The starting design is a 122-residue nanobody that sits against a helical face of its target, a CdiI immunity protein domain-containing protein from an Acidobacteriota bacterium.

Target sequence: MSRGDDSRIDPADYSALSNFLRGYLHEDSALEYESPRAAAQAFRKDADERETSIVRSELDHLLQVTSAVPESQLIRILADQLGCRRHFRTRKEVEQLRDALK

Starting nanobody: QVQLQESGGGLVQPGGSLRLSCSASGSISSMLGVGWYRQALGKQRELVANIDRFGPIIYIDSVKGRFTISRDNAKNMVYLQMNSLKPEDTAVYFCNALKAGRGPGSPGTDYWGQGTQVTVSS

The two are predicted to dock like this:
Amino acid sequence: MSRGDDSRIDPADYSALSNFLRGYLHEDSALEYESPRAAAQAFRKDADERETSIVRSELDHLLQVTSAVPESQLIRILADQLGCRRHFRTRKEVEQLRDALK
Amino acid sequence: QVQLQESGGGLVQPGGSLRLSCSASGSISSMLGVGWYRQALGKQRELVANIDRFGPIIYIDSVKGRFTISRDNAKNMVYLQMNSLKPEDTAVYFCNALKAGRGPGSPGTDYWGQGTQVTVSS
């Protein structure tokens, strides 16, 4: 049996990221924000610097621990485990979201 | 639930140093972040520094290069080394810990210490 495709994460390690994704990248977010970057900028305006830093740190950590798995699994983790309903197609799009949280 | 107690405040001359300590009654290793805030007389409480559970640290611009936050997870301690102190650093300093909510969408909870006074004056 191969363990190289196991992409399980502990969602408790990503609770702040999940709150951001559920709140700003929900199923209707395209009606409010023209892009994930715009959603991130709205979050930065609504949150304080610490909260923004924690969300960015959790996303960066997720990107680090999934660096060796297929990007389709990263996308599934965001949607199925962390509640993101905005569709990302590539790892680079997710990295752009992280960078927008600076 | 989590109790935080600060120590190490006091009166110091400009250019001097102080080291603040914060003792937590519970584990800090699982907190989303631990840090320090300060409140000067007549002002709102502001972030000073935060260290999150994955290691990244933030400082406000006015303290960068002068203050260093650290933690000891085994001892449930958070520290703030304050060097090159200025009169504008005078404030009550509060230890803070942010506990994650359990489950998706759960809000976090802030825990605060009672504060320790830092006064920078000649």

Numbering runs sequentially along each chain, not by an antibody scheme. All structures and changes in binding here are predictions, not measurements.

The nanobody surrounds target Arg50 with framework Tyr37, CDR2 residues Asn50 and Ile58, and CDR3 residues Asn96, Leu98 and Asp110. Also in CDR2, Asp52 hydrogen-bonds to target Ser57, Arg53 pairs with target Asp13 and Glu58, and Phe54 rests against those acids and His61. CDR1 Leu32 meets target Ile54, while CDR3 reaches target Asn19 and Arg22. Mutations always refer to the nanobody.

The first mutant, p.Asn50Trp + p.Gly101Ser + p.Pro104Gln, leaves predicted binding about the same. Trp50 and Gln104 lie against target Arg50 and Arg22, as their predecessors did, and Ser101 finds no stable partner. The starting design remains the current lead.

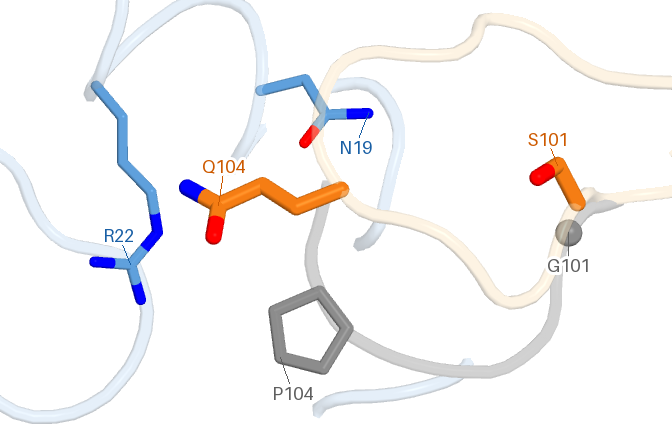
Overlay of p.Pro104Gln and p.Gly101Ser near target Asn19 and Arg22, with old side chains gray, new ones orange and target residues blue. These views use one predicted model apiece and draw its polar contacts as dashes; the text goes by what most predictions agree on, which may be fewer bonds.

With p.Asp52Glu + p.Asn96Gly + p.Pro107Lys, predicted binding is weaker. Glycine cannot supply Asn96's hydrogen bond to target Arg50, and the longer glutamate may overshoot target Ser57. The mutant cannot be placed reliably on the target, so these explanations are inferences from the old contacts.

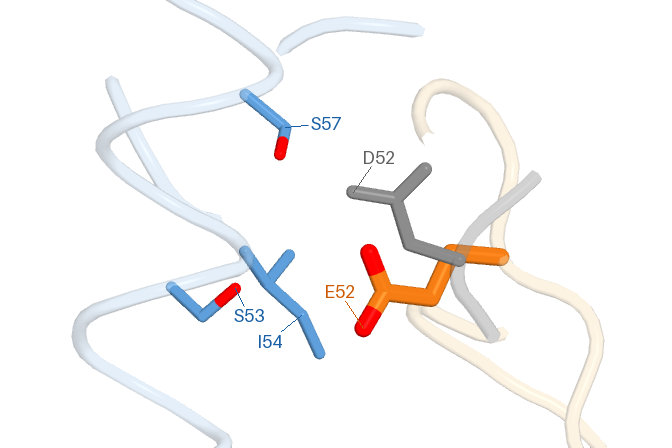
p.Asp52Glu beside target Ser53, Ile54 and Ser57.

The combination p.Gly33Ala + p.Asp52Phe + p.Gly101Ala + p.Ser106Gly weakens predicted binding. Its placement is uncertain, but phenylalanine cannot make Asp52's hydrogen bond to target Ser57. Glycine may also loosen CDR3 where the Ser106 backbone bonded to target Asn19.

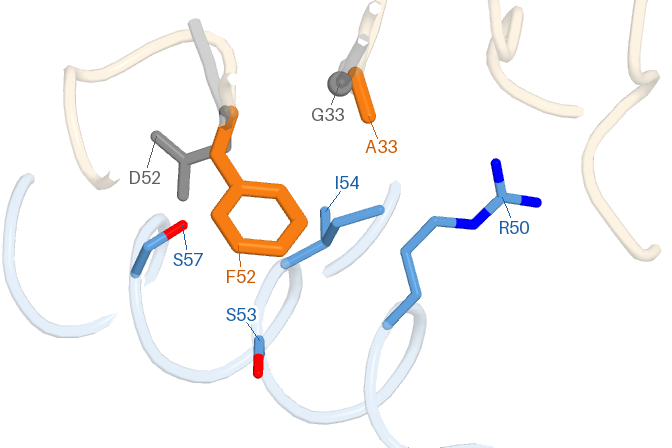
p.Asp52Phe and p.Gly33Ala near target Arg50, Ile54 and Ser57.

For p.Asn50Tyr + p.Ile58Gln + p.Asp110Glu, predicted binding is weaker, with no dependable arrangement. All three positions bordered target Arg50. Bulk at 50 is a poor explanation alone, since tryptophan was accommodated; losing the hydrophobic Ile58 or lengthening the acid at 110 may matter more.

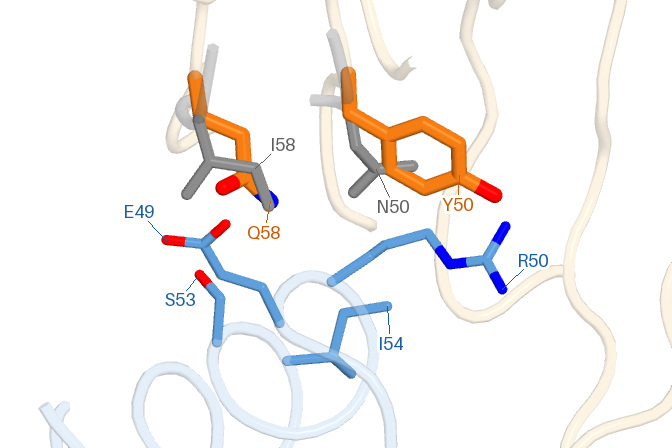
p.Ile58Gln and p.Asn50Tyr near target Glu49 and Arg50.

Next, p.Pro56Ala + p.Ile58Tyr + p.Asn96Tyr + p.Asp110Arg makes predicted binding much weaker. The complex is poorly defined. A positive charge replaces the salt-bridge partner of target Arg50, plausibly repelling it, while two large rings may crowd its surroundings.

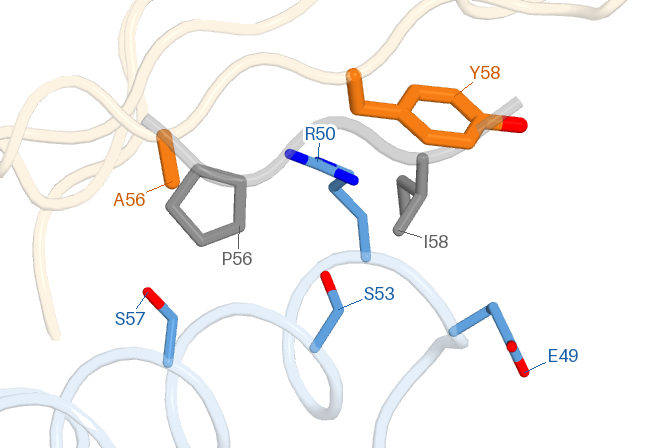
p.Ile58Tyr and p.Pro56Ala near target Glu49, Arg50 and Ser57.

The mutant p.Arg53Tyr + p.Phe54Ala + p.Arg102Ile has far weaker predicted binding and no settled position. It removes both the charge that paired with target Asp13 and Glu58 and the ring that lay against His61. Arg102 had no lasting contact, so the CDR2 losses seem the likelier cause.

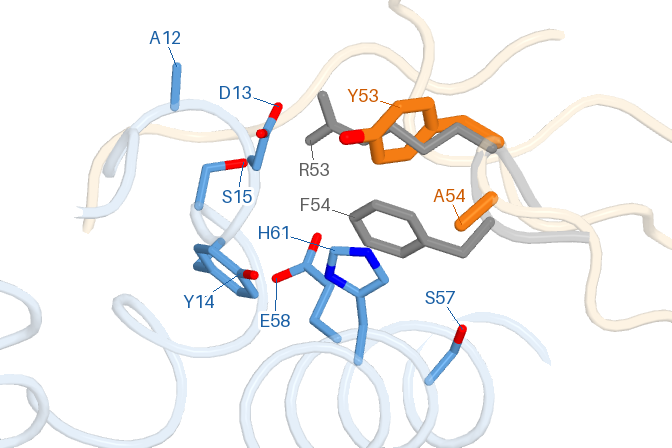
p.Arg53Tyr and p.Phe54Ala overlaid on the current lead's pose, near target Asp13, Glu58 and His61.

With p.Asp52Ser + p.Phe54Tyr + p.Leu98Ile + p.Asp110Thr, predicted binding is much weaker. Threonine gives up the salt bridge to target Arg50, isoleucine reshapes the surface beside it, and serine may fall short of target Ser57. Without a trustworthy complex, their effects cannot be separated from the tyrosine's.

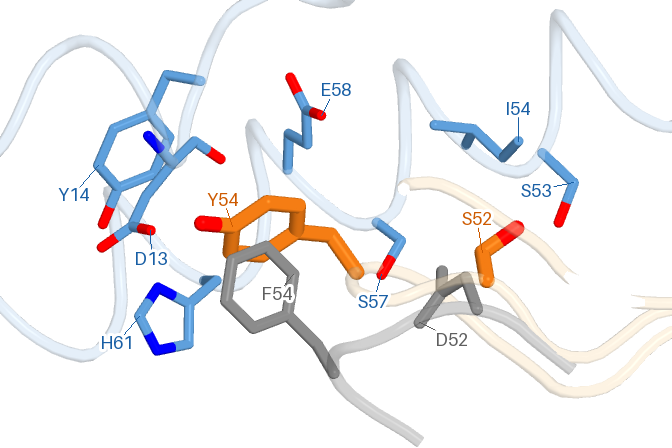
p.Phe54Tyr and p.Asp52Ser overlaid on the current lead's pose, near target Asp13, Ser57 and His61.

The pair p.Gly33Ala + p.Gly108Asn gives stronger predicted binding and becomes the current lead. The contacts do not explain why: Ala33 only grazes target Ile54, Asn108 has no steady partner, and Leu32 and Pro104 lose their contacts with target Ile54 and Arg22. Replacing flexible glycines may steady the loops.

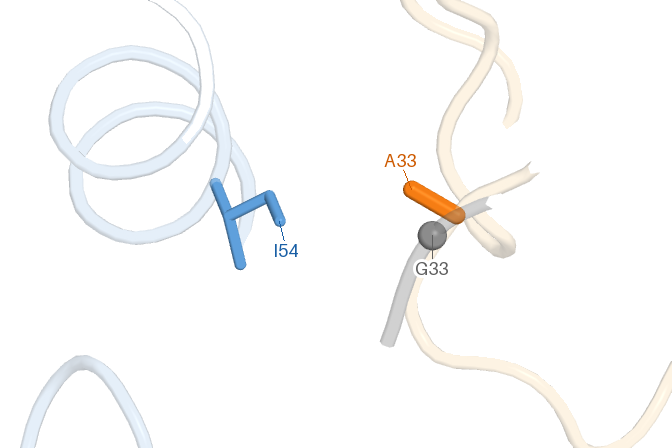
p.Gly33Ala beside target Ile54.

Adding p.Phe54Asn + p.Ile58Tyr + p.Ala100Thr leaves predicted binding far weaker and the placement doubtful. Asparagine lacks the broad face that Phe54 presented to target Glu58 and His61. Tyrosine may also be too large where Ile58 now meets target Glu49 and Ser53.

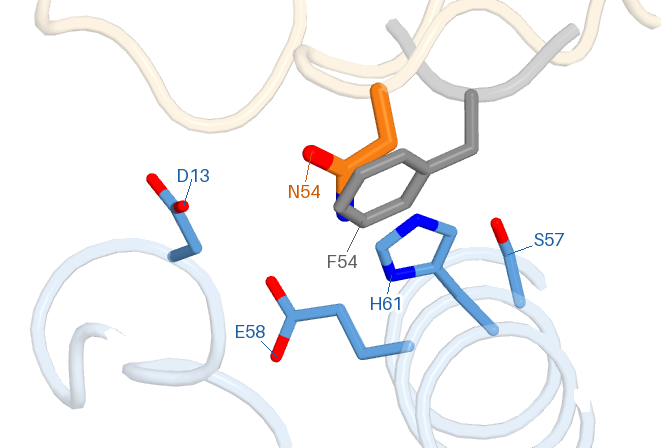
p.Phe54Asn near target Asp13, Glu58 and His61.

For p.Phe54Leu + p.Leu98Lys, predicted binding is much weaker, and no convincing complex emerges. Leucine keeps position 54 hydrophobic but loses the flat ring. Lysine brings positive charge to where Leu98 touched target Arg50. Either could be responsible.

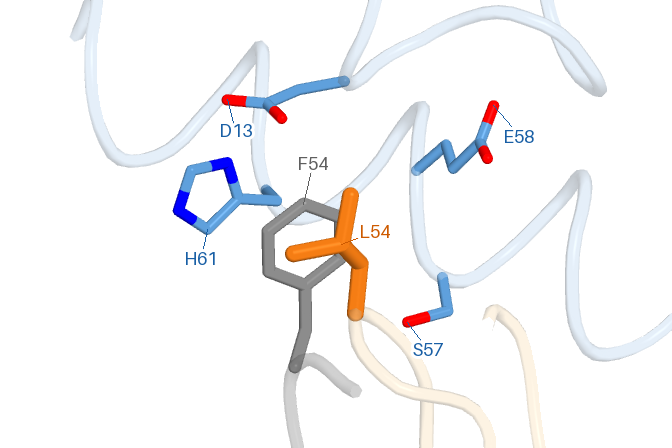
p.Phe54Leu overlaid on the current lead's pose, near target Glu58 and His61.

The mutations p.Asn50Glu + p.Phe54Gln greatly weaken predicted binding, leaving the orientation unresolved. An acid should complement target Arg50, though glutamate may have the wrong reach. Glutamine again removes the ring beside target Glu58 and His61, the change shared with the previous two mutants.

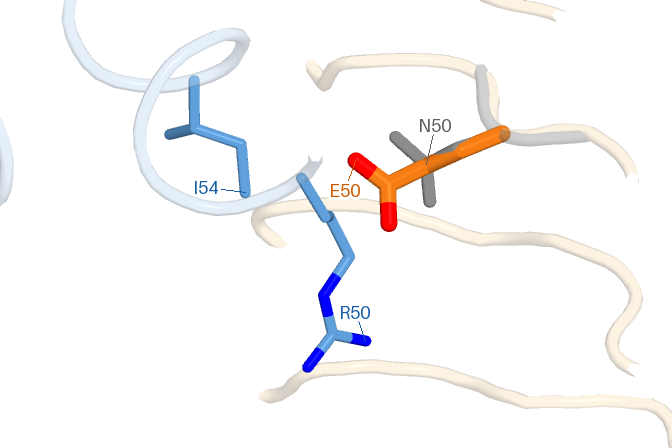
p.Asn50Glu overlaid on the current lead's pose, near target Arg50 and Ile54.

With p.Asn50Asp + p.Phe54Tyr + p.Pro56Thr, predicted binding is stronger, and this mutant becomes the current lead. Asp50 keeps asparagine's shape and adds a salt bridge to target Arg50. Tyr54 retains the ring contacts and hydrogen-bonds to the backbone of target Asp13. Thr56 hydrogen-bonds to target Ser57, which proline only brushed.

Nearby, nanobody Arg53 trades its salt bridge with target Asp13 for one with Glu58, and Leu32 and Pro104 recover their contacts. No mutation can take sole credit, but tyrosine's presence here suggests that its companions caused the earlier loss.

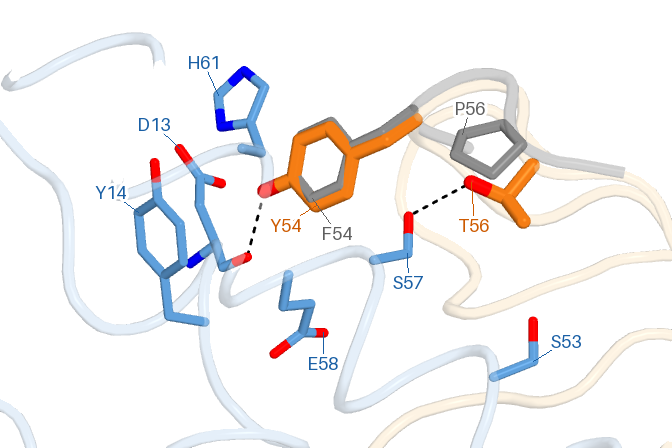
p.Phe54Tyr and p.Pro56Thr near target Asp13, Ser57, Glu58 and His61.

The pair p.Leu32Tyr + p.Asn96His makes predicted binding far weaker. Rings replace the leucine against target Ile54 and the asparagine bonded to target Arg50. Crowding is plausible at either site, although the structure is too uncertain to show it.

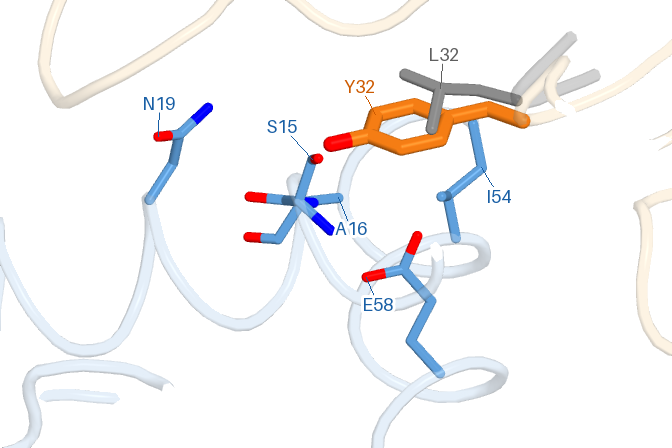
p.Leu32Tyr near target Ala16, Asn19 and Ile54.

For p.Arg53Lys + p.Gly105Leu, predicted binding is much weaker. Lys53 keeps the salt bridge to target Glu58 and the bond to Asp13's backbone, but loses the bond to Ala12's. Leu105 loses glycine's backbone bond to target Asn19.

CDR3 appears to shift: Gly101 and Arg102 bond to target Asn19 and Asp46, while Leu98 and Asp110 release target Arg50. The new bonds apparently cannot make up for these losses.

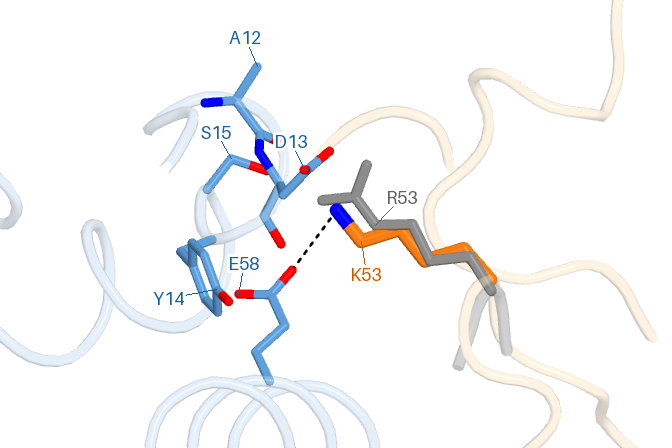
p.Arg53Lys near target Ala12, Asp13 and Glu58.

The set p.Leu32Phe + p.Asp52Lys + p.Arg53Lys + p.Tyr54Thr yields far weaker predicted binding, without a credible placement. It alters the partners of target Ile54, Ser57, Glu58 and His61 together. Charge reversal at 52 and loss of the ring at 54 are both reasonable suspects.

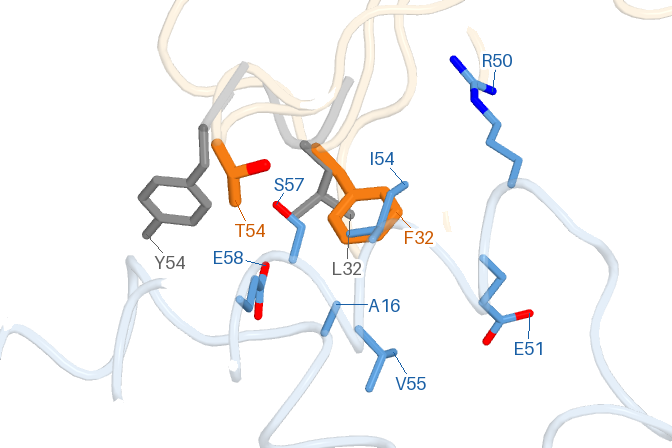
p.Leu32Phe and p.Tyr54Thr overlaid on the current lead's pose, near target Ile54, Ser57 and Glu58.

With p.Met31Phe + p.Gly101Ser + p.Arg102Pro + p.Ser106Ala, predicted binding is stronger, giving a new current lead. Ser101 hydrogen-bonds to target Asn19 through both backbone and side chain, while Gly105's bond disappears. Pro104 now touches target Asn19 too, and Arg53 gains a bond to target Ser15. Phe31 and Ala106 make no consistent contact.

Ser101 found no partner in the first mutant, so context seems to matter. Pro102, which only skims target Asn19, may hold the loop in a suitable shape.

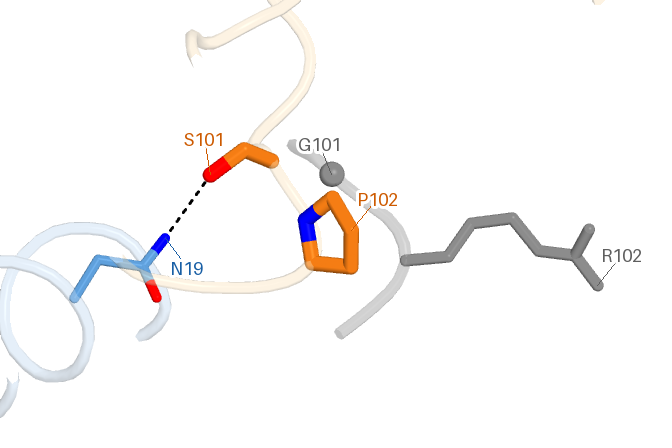
p.Gly101Ser and p.Arg102Pro beside target Asn19.

The mutant p.Asn96Tyr + p.Ser101Tyr shows much weaker predicted binding and cannot be positioned with confidence. Large rings replace the small polar residues bonded to target Arg50 and Asn19, probably upsetting the spacing those bonds need.

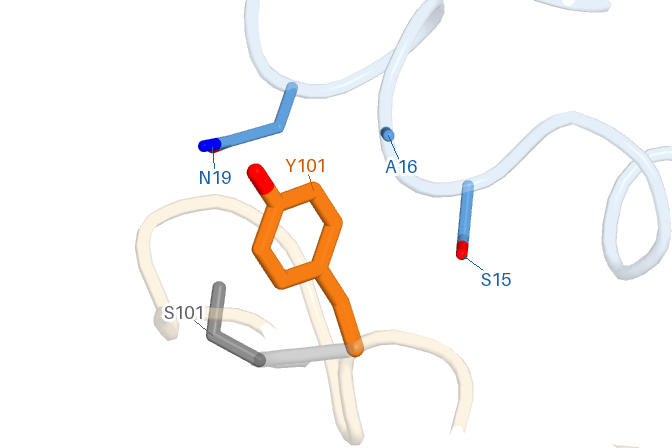
p.Ser101Tyr near target Ser15, Ala16 and Asn19.

The best design overall carries p.Met31Phe + p.Gly33Ala + p.Asn50Asp + p.Phe54Tyr + p.Pro56Thr + p.Gly101Ser + p.Arg102Pro + p.Ser106Ala + p.Gly108Asn. Its predicted binding is far stronger than the starting design's, and its interface is modelled with confidence.

Final nanobody: QVQLQESGGGLVQPGGSLRLSCSASGSISSFLAVGWYRQALGKQRELVADIDRYGTIIYIDSVKGRFTISRDNAKNMVYLQMNSLKPEDTAVYFCNALKASPGPGAPNTDYWGQGTQVTVSS

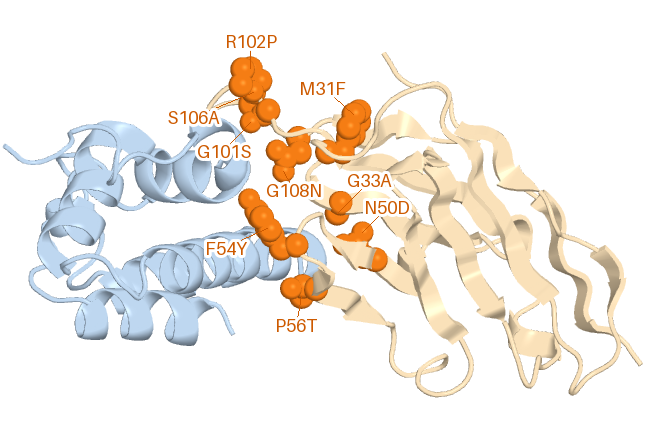
The final complex, with the target pale blue, the nanobody pale orange and side chains that differ from the start as orange spheres.

The predictions favor enclosing target Arg50 with short acids at nanobody positions 50 and 110, hydrogen bonds from Tyr37 and Asn96, and the hydrophobic Leu98. For the target patch around Asp13, Glu58 and His61, they favor arginine at 53 and an aromatic ring at 54, with tyrosine adding a hydrogen bond. Small polar residues suit target Ser57 (Asp52 and Thr56) and Asn19 (Ser101). Aliphatic Leu32 and Ala33 cover target Ile54, and Ile58 lies against target Glu49 and Ser53.

The predictions disfavor positive charge near target Arg50, losing the ring at nanobody position 54, replacing Asp52 or Asn96, and large rings at 32 or 58. Since every mutant combined several mutations, these preferences are patterns across designs, not isolated effects.